Biochemist: The site on KaiA, a circadian clock protein from Cylindrospermopsis, is mostly helical and mixes leucines with charges of both signs. How can an antibody Fv cover the greasy patches while satisfying the charges?

The target: MTDGERQELLKKLKLDYGRILLNYFSVDQNLKTTIDQFISTLFCANIPVPQVIEIHMELIDEFSKQLKLEGRSDETLLDYRLTLIDVLANLCEVYRCSTSRIT

The starting Fv: VH: EVQLVQSGAEVKKPGDSLKISCKGSGYTFTDYFIGWVRQKPGKGLEWMGIIDPDFSTKRYSPSSLGQVSISVDKSISTAYLQWSSLKASDTAMYYCARLGQLVGGSSSDEDGDYWGQGTLVTVSS VL: QSVLTQPPSVSAAPGQKVTISCSGSNSIIEKNDVSWYQQLPETAPKLLIYENNKRPSGIPDRFSGSKSGTSATLGITGLQTGDEADYYCGTLLPYIPKLVFGTGTKVTVL

A model of the two together, with the target as the first chain:
């Protein structure tokens, strides 16, 4: 994967994860498909799991800055740790299923 | 062909309500953000807000927050910009634009590749 | 609040080259793709450049874009009277989401 291809993939990952974060606590009924697609991208591109945490922390920092510009509190951004846990759990399940099928 | 067709020009008085529309065609409406952009007479482009038409997630610019409402009706591929009480300072040209692809593996990102023709809103006493 | 700064105006004779700068605070230009838009008098804006330096179909190659760290530049070579317009840089931060425009530059053909 070239440096240019990696940068484009990171842009897409940030977009997809940002949509998941923004909609995680809404009543929207189709978020599962979006999460599944995000997990598939992470798995197929062999993204290091610690990098998912880095993306999360970067986006939370950006959201905090944006809320500050809007004069809004950022106290609820900590609740998005549940979103990270959900994503990591689903990613672990994909790796578990992949390992089982190989054996 | 991709098109964004906006509702016609409006002449209103202060205090009137107004809802203007932007209908997308020739593409999958929920695959792209829709942005609303204001241009006051003799001034530059100013973003007002952006909406994800699939999730209906929206964000307003600081100057638009609390002043206007953005919504979509994805069953008819239409975005809306709505005021409950117009002010003379709302006199402007209003554009909708298609922004950033939301789906697919493509990294191509032709933000603002299609714009509506504009809706002139004149608010005078 | 978040704003991209452009010179208010530039001018040149037909056939000459003009450049328009676009700068922003923090890392907004550095971290995000820059687009350029042309707005001819009394018309809707039109996309000239996307992803910093790419031209949509139908845009002549005398329009060029570049990005260097904290600033982006639109270049117009072979200036024509039909190029007299307002030009805007812009960025989409899709993960927030928000759209940021430059302050605009009026190009005058002498």
């Amino acid at each position: 994967m070239t440096d240019g291809e990696r940068q484009e993939l990171l842009k897409k990952l940030k977009l997809d994860y940002g949509r998941i974060l923004l909609n995680y606590f809404s009543v929207d009924q189709n978020l599962k498909t979006t999460i599944d697609q995000f997990i598939s991208t992470l798995f197929c591109a062999n993204i290091p799991v610690p990098q998912v945490i880095e993306i999360h922390m970067e986006l939370i920092d950006e959201f905090s800055k944006q809320l500050k510009l809007e004069g809004r509190s950022d106290e609820t951004l900590l609740d998005y740790r549940l979103t990270l846990i959900d994503v990591l759990a689903n990613l672990c399940e994909v790796y578990r299923c992949s390992t089982s099928r190989i054996t | 062909e991709v098109q964004l067709v906006q509702s016609g020009a409006e002449v209103k008085k202060p205090g009137d309500s107004l809802k203007i529309s932007c209908k997308g065609s020739g593409y999958t409406f929920t695959d792209y953000f829709i942005g609303w952009v204001r241009q006051k007479p003799g001034k530059g482009l100013e973003w007002m807000g952006i909406i994800d038409p699939d999730f209906s997630t929206k964000r307003y610019s600081p100057s638009s927050l609390g002043q206007v409402s953005i919504s979509v009706d994805k069953s008819i591929s239409t975005a809306y910009l709505q005021w409950s009480s117009l002010k003379a300072s709302d006199t402007a040209m209003y554009y909708c634009a298609r922004l950033g692809q939301l789906v697919g593996g493509s990294s191509s990102d032709e933000d603002g590749d299609y714009w509506g023709q504009g809706t002139l809103v004149t608010v005078s006493s | 609040q978040s704003v991209l700064t452009q010179p208010p105006s530039v001018s040149a004779a037909p056939g000459q080259k003009v450049t328009i700068s676009c700068s922003g605070s923090n890392s907004i230009i550095e971290k995000n793709d820059v687009s350029w838009y042309q707005q001819l008098p009394e018309t809707a804006p039109k996309l000239l450049i996307y992803e910093n330096n790419k031209r949509p179909s139908g845009i002549p190659d005398r329009f060029s874009g570049s990005k260097s760290g904290t600033s982006a530049t639109l270049g117009i070579t072979g200036l024509q009277t039909g190029d007299e317009a307002d030009y805007y840089c812009g960025t989409l931060l899709p993960y927030i989401p928000k759209l940021v425009f430059g302050t605009g530059t009026k190009v005058t053909v002498l």

Structural biologist: Every structure and binding effect here is computed, not measured. H: and L: mark the antibody's heavy and light chains, each numbered sequentially; unprefixed residues are KaiA's. The starting Fv is our initial reference.

Biochemist: What does H:F55Y/H:L102Y/L:P97L do?

Structural biologist: H:Phe55 rests against Arg19, Asn23 and Leu31, H:Leu102 meets Arg19 through packing and a backbone hydrogen bond, and L:Pro97 grazes Leu22. Predicted binding is much weaker. No reliable pose emerges, so the cause is unclear.

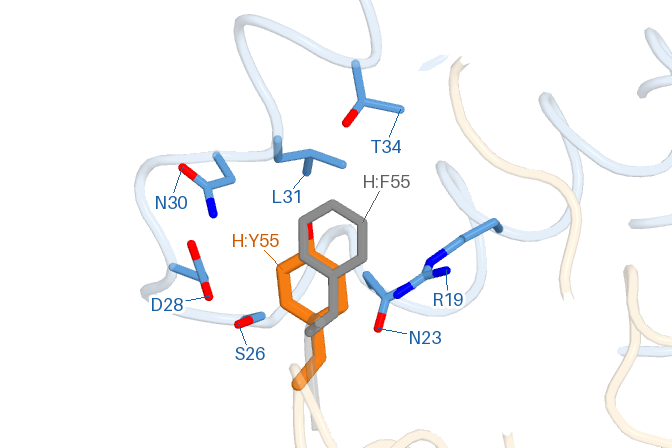
H:F55Y near Arg19, Asn23 and Leu31, with old side chains gray, new ones orange and target residues blue. Here and below, any dashes link polar atoms that lie close in one sampled model; the text goes by what most predictions agree on, which may be fewer bonds.

Biochemist: And H:D52P/L:D33S?

Structural biologist: H:Asp52 forms a salt bridge with Arg19; L:Asp33 forms one with Lys11 but lies near Glu8. The design comes out far behind in the prediction. Its placement is uncertain, though removing both bridging carboxylates is plausibly costly.

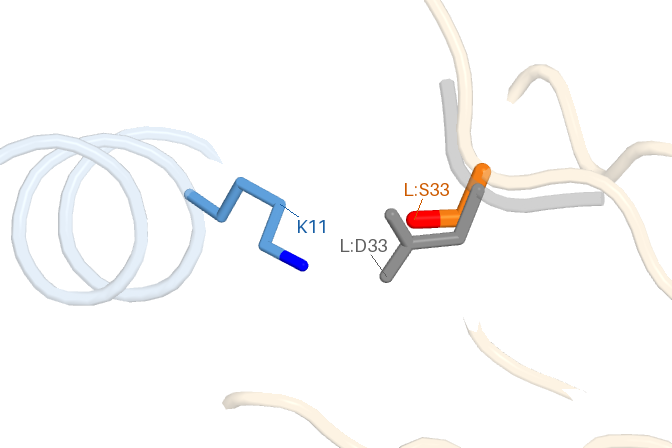
L:D33S beside Lys11, overlaid on the reference pose.

Biochemist: What about L:Y95F/L:I96W/L:K98R, in light CDR3?

Structural biologist: L:Tyr95 lies against Lys14, Leu59 and Glu62, while L:Ile96 packs against Gln66 and L:Lys98 hydrogen-bonds to it. The calculation disfavors this design. L:Trp96 reaches Leu22, Phe63, Leu67 and Glu70, but L:Phe95 leaves Glu62 and the heavy chain loses packing on Leu15 and Leu22. Added bulk may simply redistribute contact.

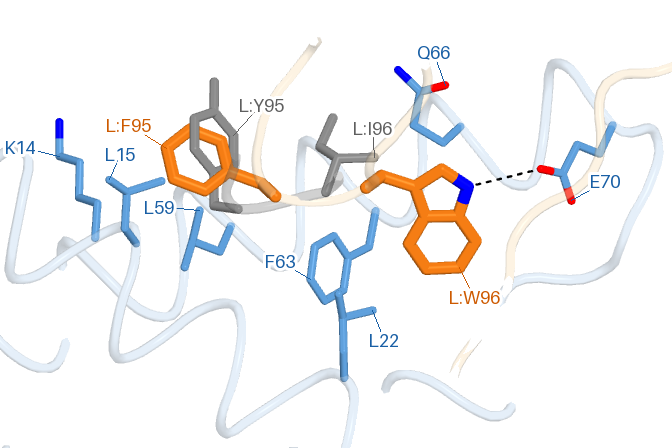
L:Y95F/L:I96W among Lys14, Leu22, Leu59, Phe63 and Gln66.

Biochemist: Suppose H:L102Y/L:D33S are paired?

Structural biologist: The original residues engage Arg19 and Lys11, respectively. We expect a weaker binder. H:Tyr102 still leans on Arg19 without the backbone hydrogen bond, and L:Ser33 makes no lasting contact. Those lost polar links probably matter.

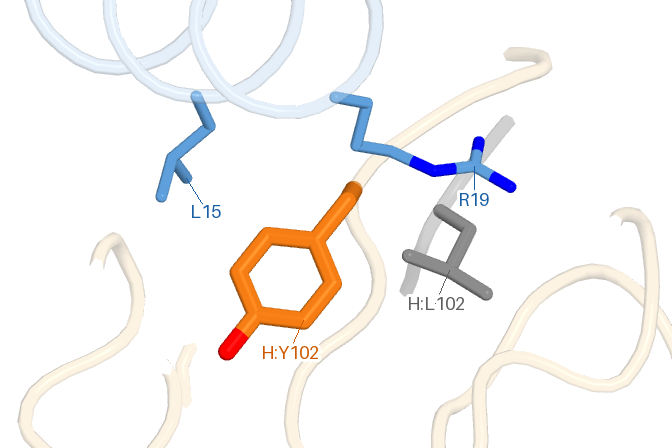
H:L102Y near Leu15 and Arg19.

Biochemist: How does H:D54G/H:G104F fare?

Structural biologist: H:Asp54 only brushes Arg19, and H:Gly104 only brushes Lys12. This comes out ahead in the prediction and becomes the reference. H:Phe104 packs against Lys12, whose long hydrocarbon stem suits a ring, while H:Gly54 contributes little contact. Either change could be responsible.

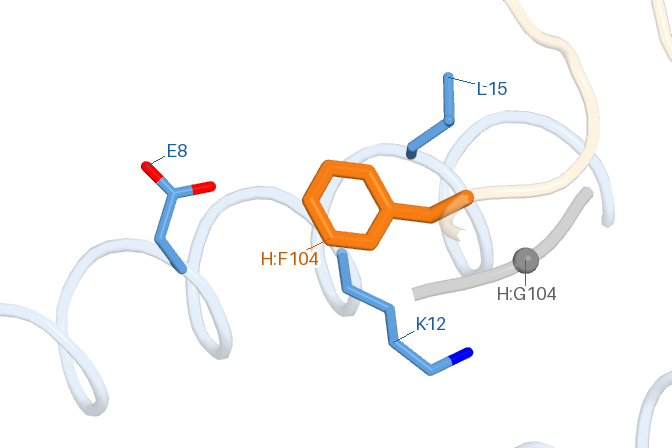
H:G104F near Glu8, Lys12 and Leu15, with the old binder overlaid on the new pose.

Biochemist: Then H:L102K/H:F104L?

Structural biologist: H:Leu102 sits against Arg19, and H:Phe104 against Lys12. The calculation strongly disfavors the pair. H:Lys102 merely skims Leu15, and H:Leu104 moves to Arg19 and Thr34. Heavy CDR3 seems to rearrange, perhaps because lysine is unwelcome beside arginine.

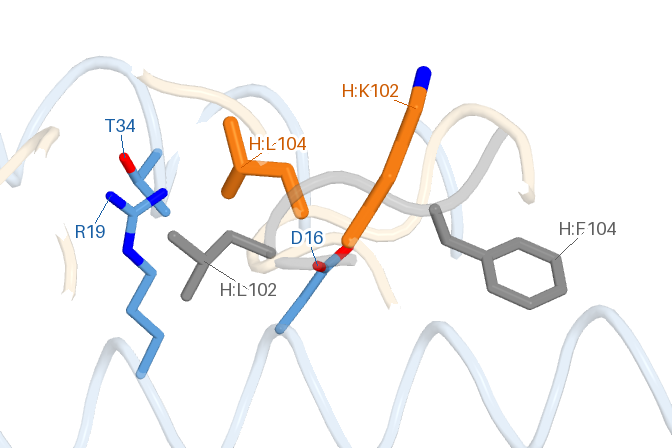
H:F104L/H:L102K near Asp16, Arg19 and Thr34, with the old binder overlaid on the new pose.

Biochemist: What happens with H:G54L/H:F104G/L:K31D?

Structural biologist: H:Gly54 grazes Arg19 and Gln29, H:Phe104 covers Lys12, and L:Lys31 sits near the similarly charged Lys65. Predicted binding is stronger, making this the reference. The pose shifts: H:Leu54 packs against Arg19 and Asn30, and the H:Gly104 backbone hydrogen-bonds to Lys12 and Asp16. L:Asp31 hardly contacts Lys65, but the repulsion is gone. That relief and the new packing may both help.

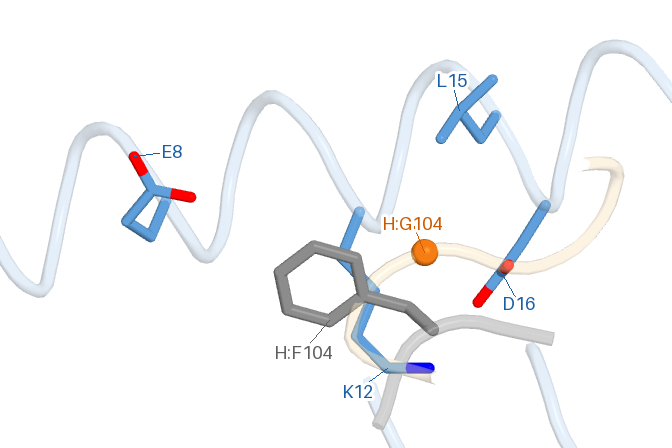
H:F104G near Glu8, Lys12, Leu15 and Asp16.

Biochemist: And H:F55V/L:Y95R/L:I96G?

Structural biologist: H:Phe55 now nestles among Arg19, Asn23, Asp28, Asn30, Leu31 and Thr34. L:Tyr95 covers Leu59 and Phe63 and hydrogen-bonds to Glu62 and Gln66; L:Ile96 touches Gln66, Leu67 and Glu70. A much weaker binder is expected. No dependable pose results, plausibly because both chains surrender hydrophobic surface.

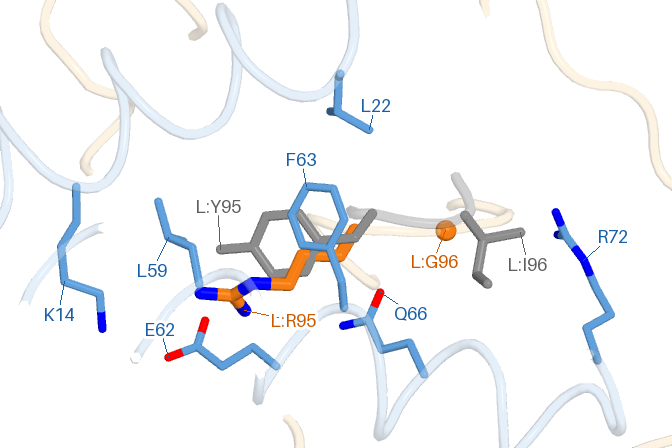
L:Y95R/L:I96G near Leu59, Glu62, Phe63 and Gln66, overlaid on the reference pose.

Biochemist: Where does H:G104Y/L:D31E land?

Structural biologist: H:Gly104 offers its backbone to Lys12 and Asp16, and L:Asp31 skims Lys65. The calculation favors this design, so it becomes the reference. H:Tyr104 lies across Glu8, Lys11, Lys12 and Leu15 and hydrogen-bonds to Glu8. L:Glu31 stays peripheral, so the polar-tipped ring is the likelier contributor, though it is never tested alone.

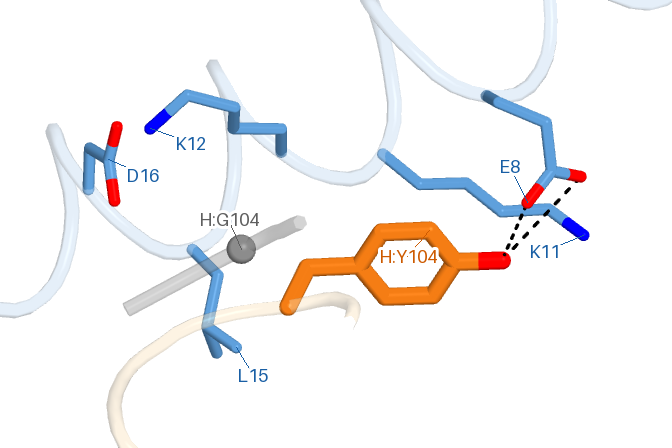
H:G104Y among Glu8, Lys11, Lys12, Leu15 and Asp16.

Biochemist: What of H:L102I/L:Y95S?

Structural biologist: H:Leu102 packs against Arg19, and L:Tyr95 spans Leu59, Glu62, Phe63 and Gln66. The prediction puts this far behind. The pose moves, H:Ile102 leaves Arg19, and L:Ser95 keeps only a hydrogen bond to Glu62. Salt bridges form with Lys11 and Glu70, but apparently cannot replace the packing.

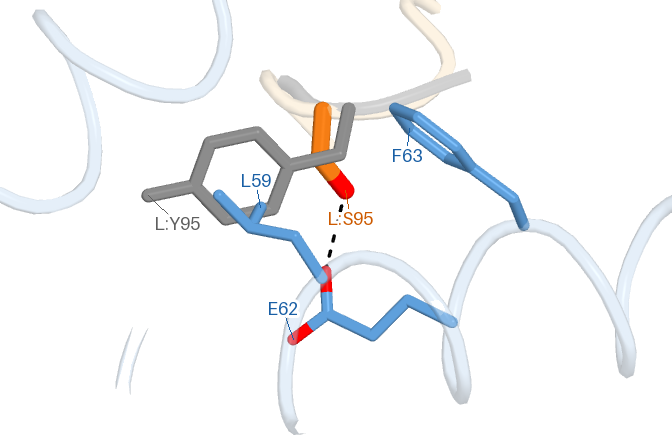
L:Y95S near Leu59, Glu62 and Phe63, with the old binder overlaid on the new pose.

Biochemist: How about L:N26L/L:S27L/L:L93Y?

Structural biologist: L:Asn26 hydrogen-bonds to the Leu69 backbone, L:Ser27 brushes Leu69, and L:Leu93 rests on Gln66 and Glu70. Predicted binding weakens. L:Leu27 gains packing on Lys65 and Leu69, but L:Leu26 disengages. L:Tyr93 hydrogen-bonds to Glu62 while L:Tyr95 loses that bond, suggesting the rings compete.

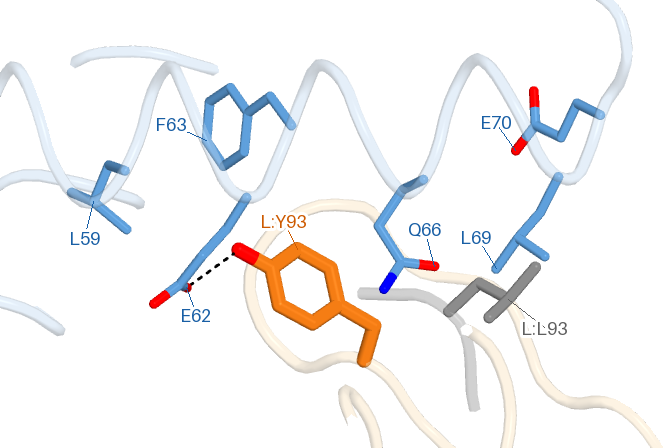
L:L93Y near Glu62, Phe63, Gln66 and Glu70.

Biochemist: And H:F55M/H:V103L?

Structural biologist: H:Phe55 occupies its niche between Arg19 and Leu31, while H:Val103 lightly touches Leu15 and Arg19. This is heavily disfavored by the calculation. H:Leu103 gains packing on Leu15, Gly18 and Leu22, but H:Met55, despite reaching Gln29, loses Asp28, Asn30 and Thr34. A flexible chain may fill that niche less well than a flat ring.

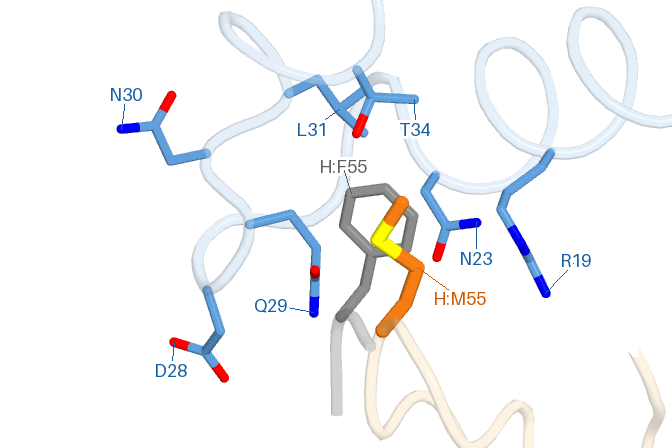
H:F55M among Arg19, Asn23, Gln29, Asn30 and Leu31.

Biochemist: What follows from H:Y104W/L:E31Q/L:Y95L?

Structural biologist: H:Tyr104 covers the Glu8 to Leu15 stretch, L:Glu31 grazes Lys65 and Leu69, and L:Tyr95 sits by Glu62 and Phe63. Predicted binding is essentially unchanged, and the reference stays. H:Trp104 reproduces the tyrosine's contacts, hydrogen bond included, and L:Gln31 packs against Lys65 and Leu69. L:Leu95 gives up Leu59 and the Glu62 hydrogen bond but reaches Leu22. These changes look tolerated, although gains and losses could cancel.

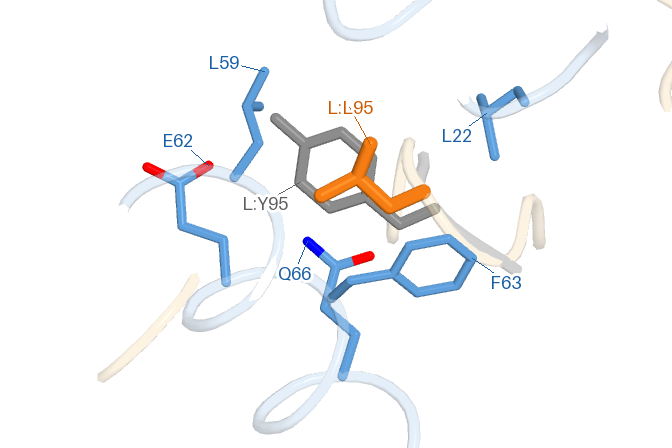
L:Y95L among Leu22, Leu59, Glu62, Phe63 and Gln66.

Biochemist: And H:Y104S/L:L93I?

Structural biologist: H:Tyr104 lies along the helix bearing Glu8 and Lys12, and L:Leu93 contacts Gln66 and Glu70. The expected result is a far weaker binder. H:Ser104 keeps Lys12 and hydrogen-bonds to Asp16 but abandons Glu8, Lys11 and Leu15, while L:Ile93 loses steady contact. Both probably lack the necessary reach.

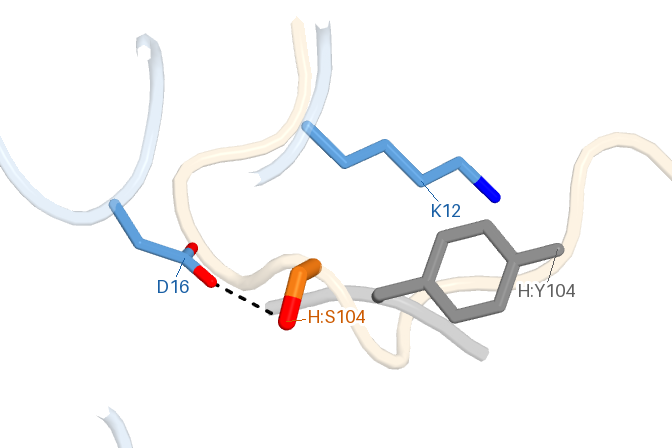
H:Y104S near Lys12 and Asp16, with the old binder overlaid on the new pose.

Biochemist: What does H:L54M/H:L102P give?

Structural biologist: Both leucines press against Arg19, and H:Leu54 also meets Asn30. The design falls far behind in the prediction. H:Met54 retains only Asn30, H:Pro102 disengages, and H:Tyr104 loses Glu8 and Lys11. Proline may distort the loop that presents the tyrosine.

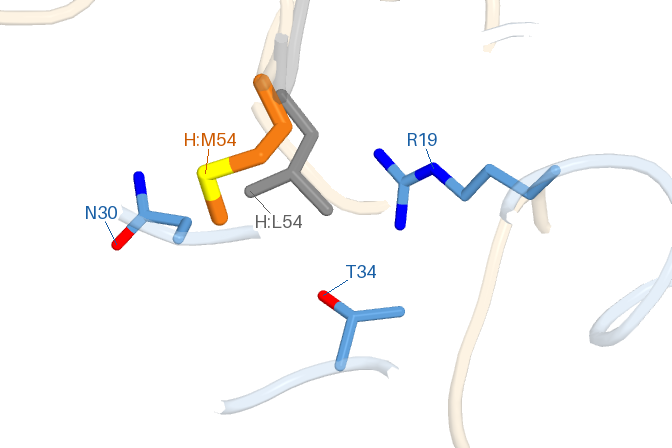
H:L54M near Arg19, Asn30 and Thr34.

Biochemist: Which design is best overall?

Structural biologist: The reference carrying H:D54L/H:G104Y/L:K31E relative to the start. Its predicted binding is much stronger, with a confidently modelled interface.

Its sequences: VH: EVQLVQSGAEVKKPGDSLKISCKGSGYTFTDYFIGWVRQKPGKGLEWMGIIDPLFSTKRYSPSSLGQVSISVDKSISTAYLQWSSLKASDTAMYYCARLGQLVYGSSSDEDGDYWGQGTLVTVSS VL: QSVLTQPPSVSAAPGQKVTISCSGSNSIIEENDVSWYQQLPETAPKLLIYENNKRPSGIPDRFSGSKSGTSATLGITGLQTGDEADYYCGTLLPYIPKLVFGTGTKVTVL

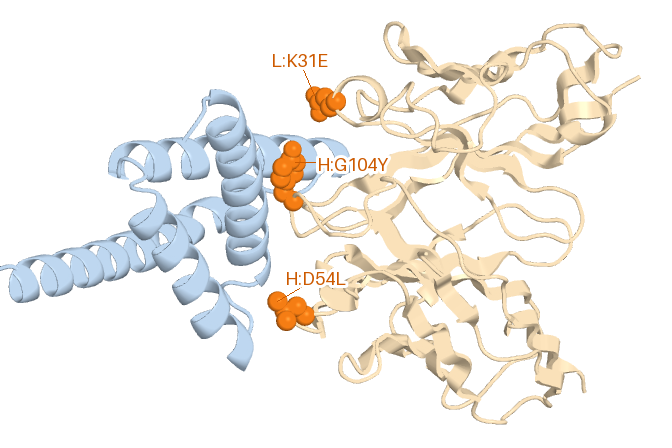
The whole final complex, with KaiA pale blue, the Fv pale orange and side chains differing from the start as orange spheres.

Biochemist: So what does KaiA want from a binder?

Structural biologist: The predictions favor surrounding Arg19 with a carboxylate at H:52, leucines at H:54 and H:102, and phenylalanine at H:55. At H:104 they favor a large aromatic that covers Lys11, Lys12 and Leu15 and hydrogen-bonds to Glu8. Around Phe63 and Gln66, they favor hydrophobic bulk: L:Leu93, L:Ile96, and tyrosine or perhaps leucine at L:95. At the edge, they favor L:Asn26 by the Leu69 backbone and an acidic or neutral L:31 near Lys65.

They disfavor shrinking the main packing residues, replacing H:Leu102, removing salt-bridging carboxylates and crowding light CDR3 with extra rings. Every design combines changes, so each single-position preference remains an inference.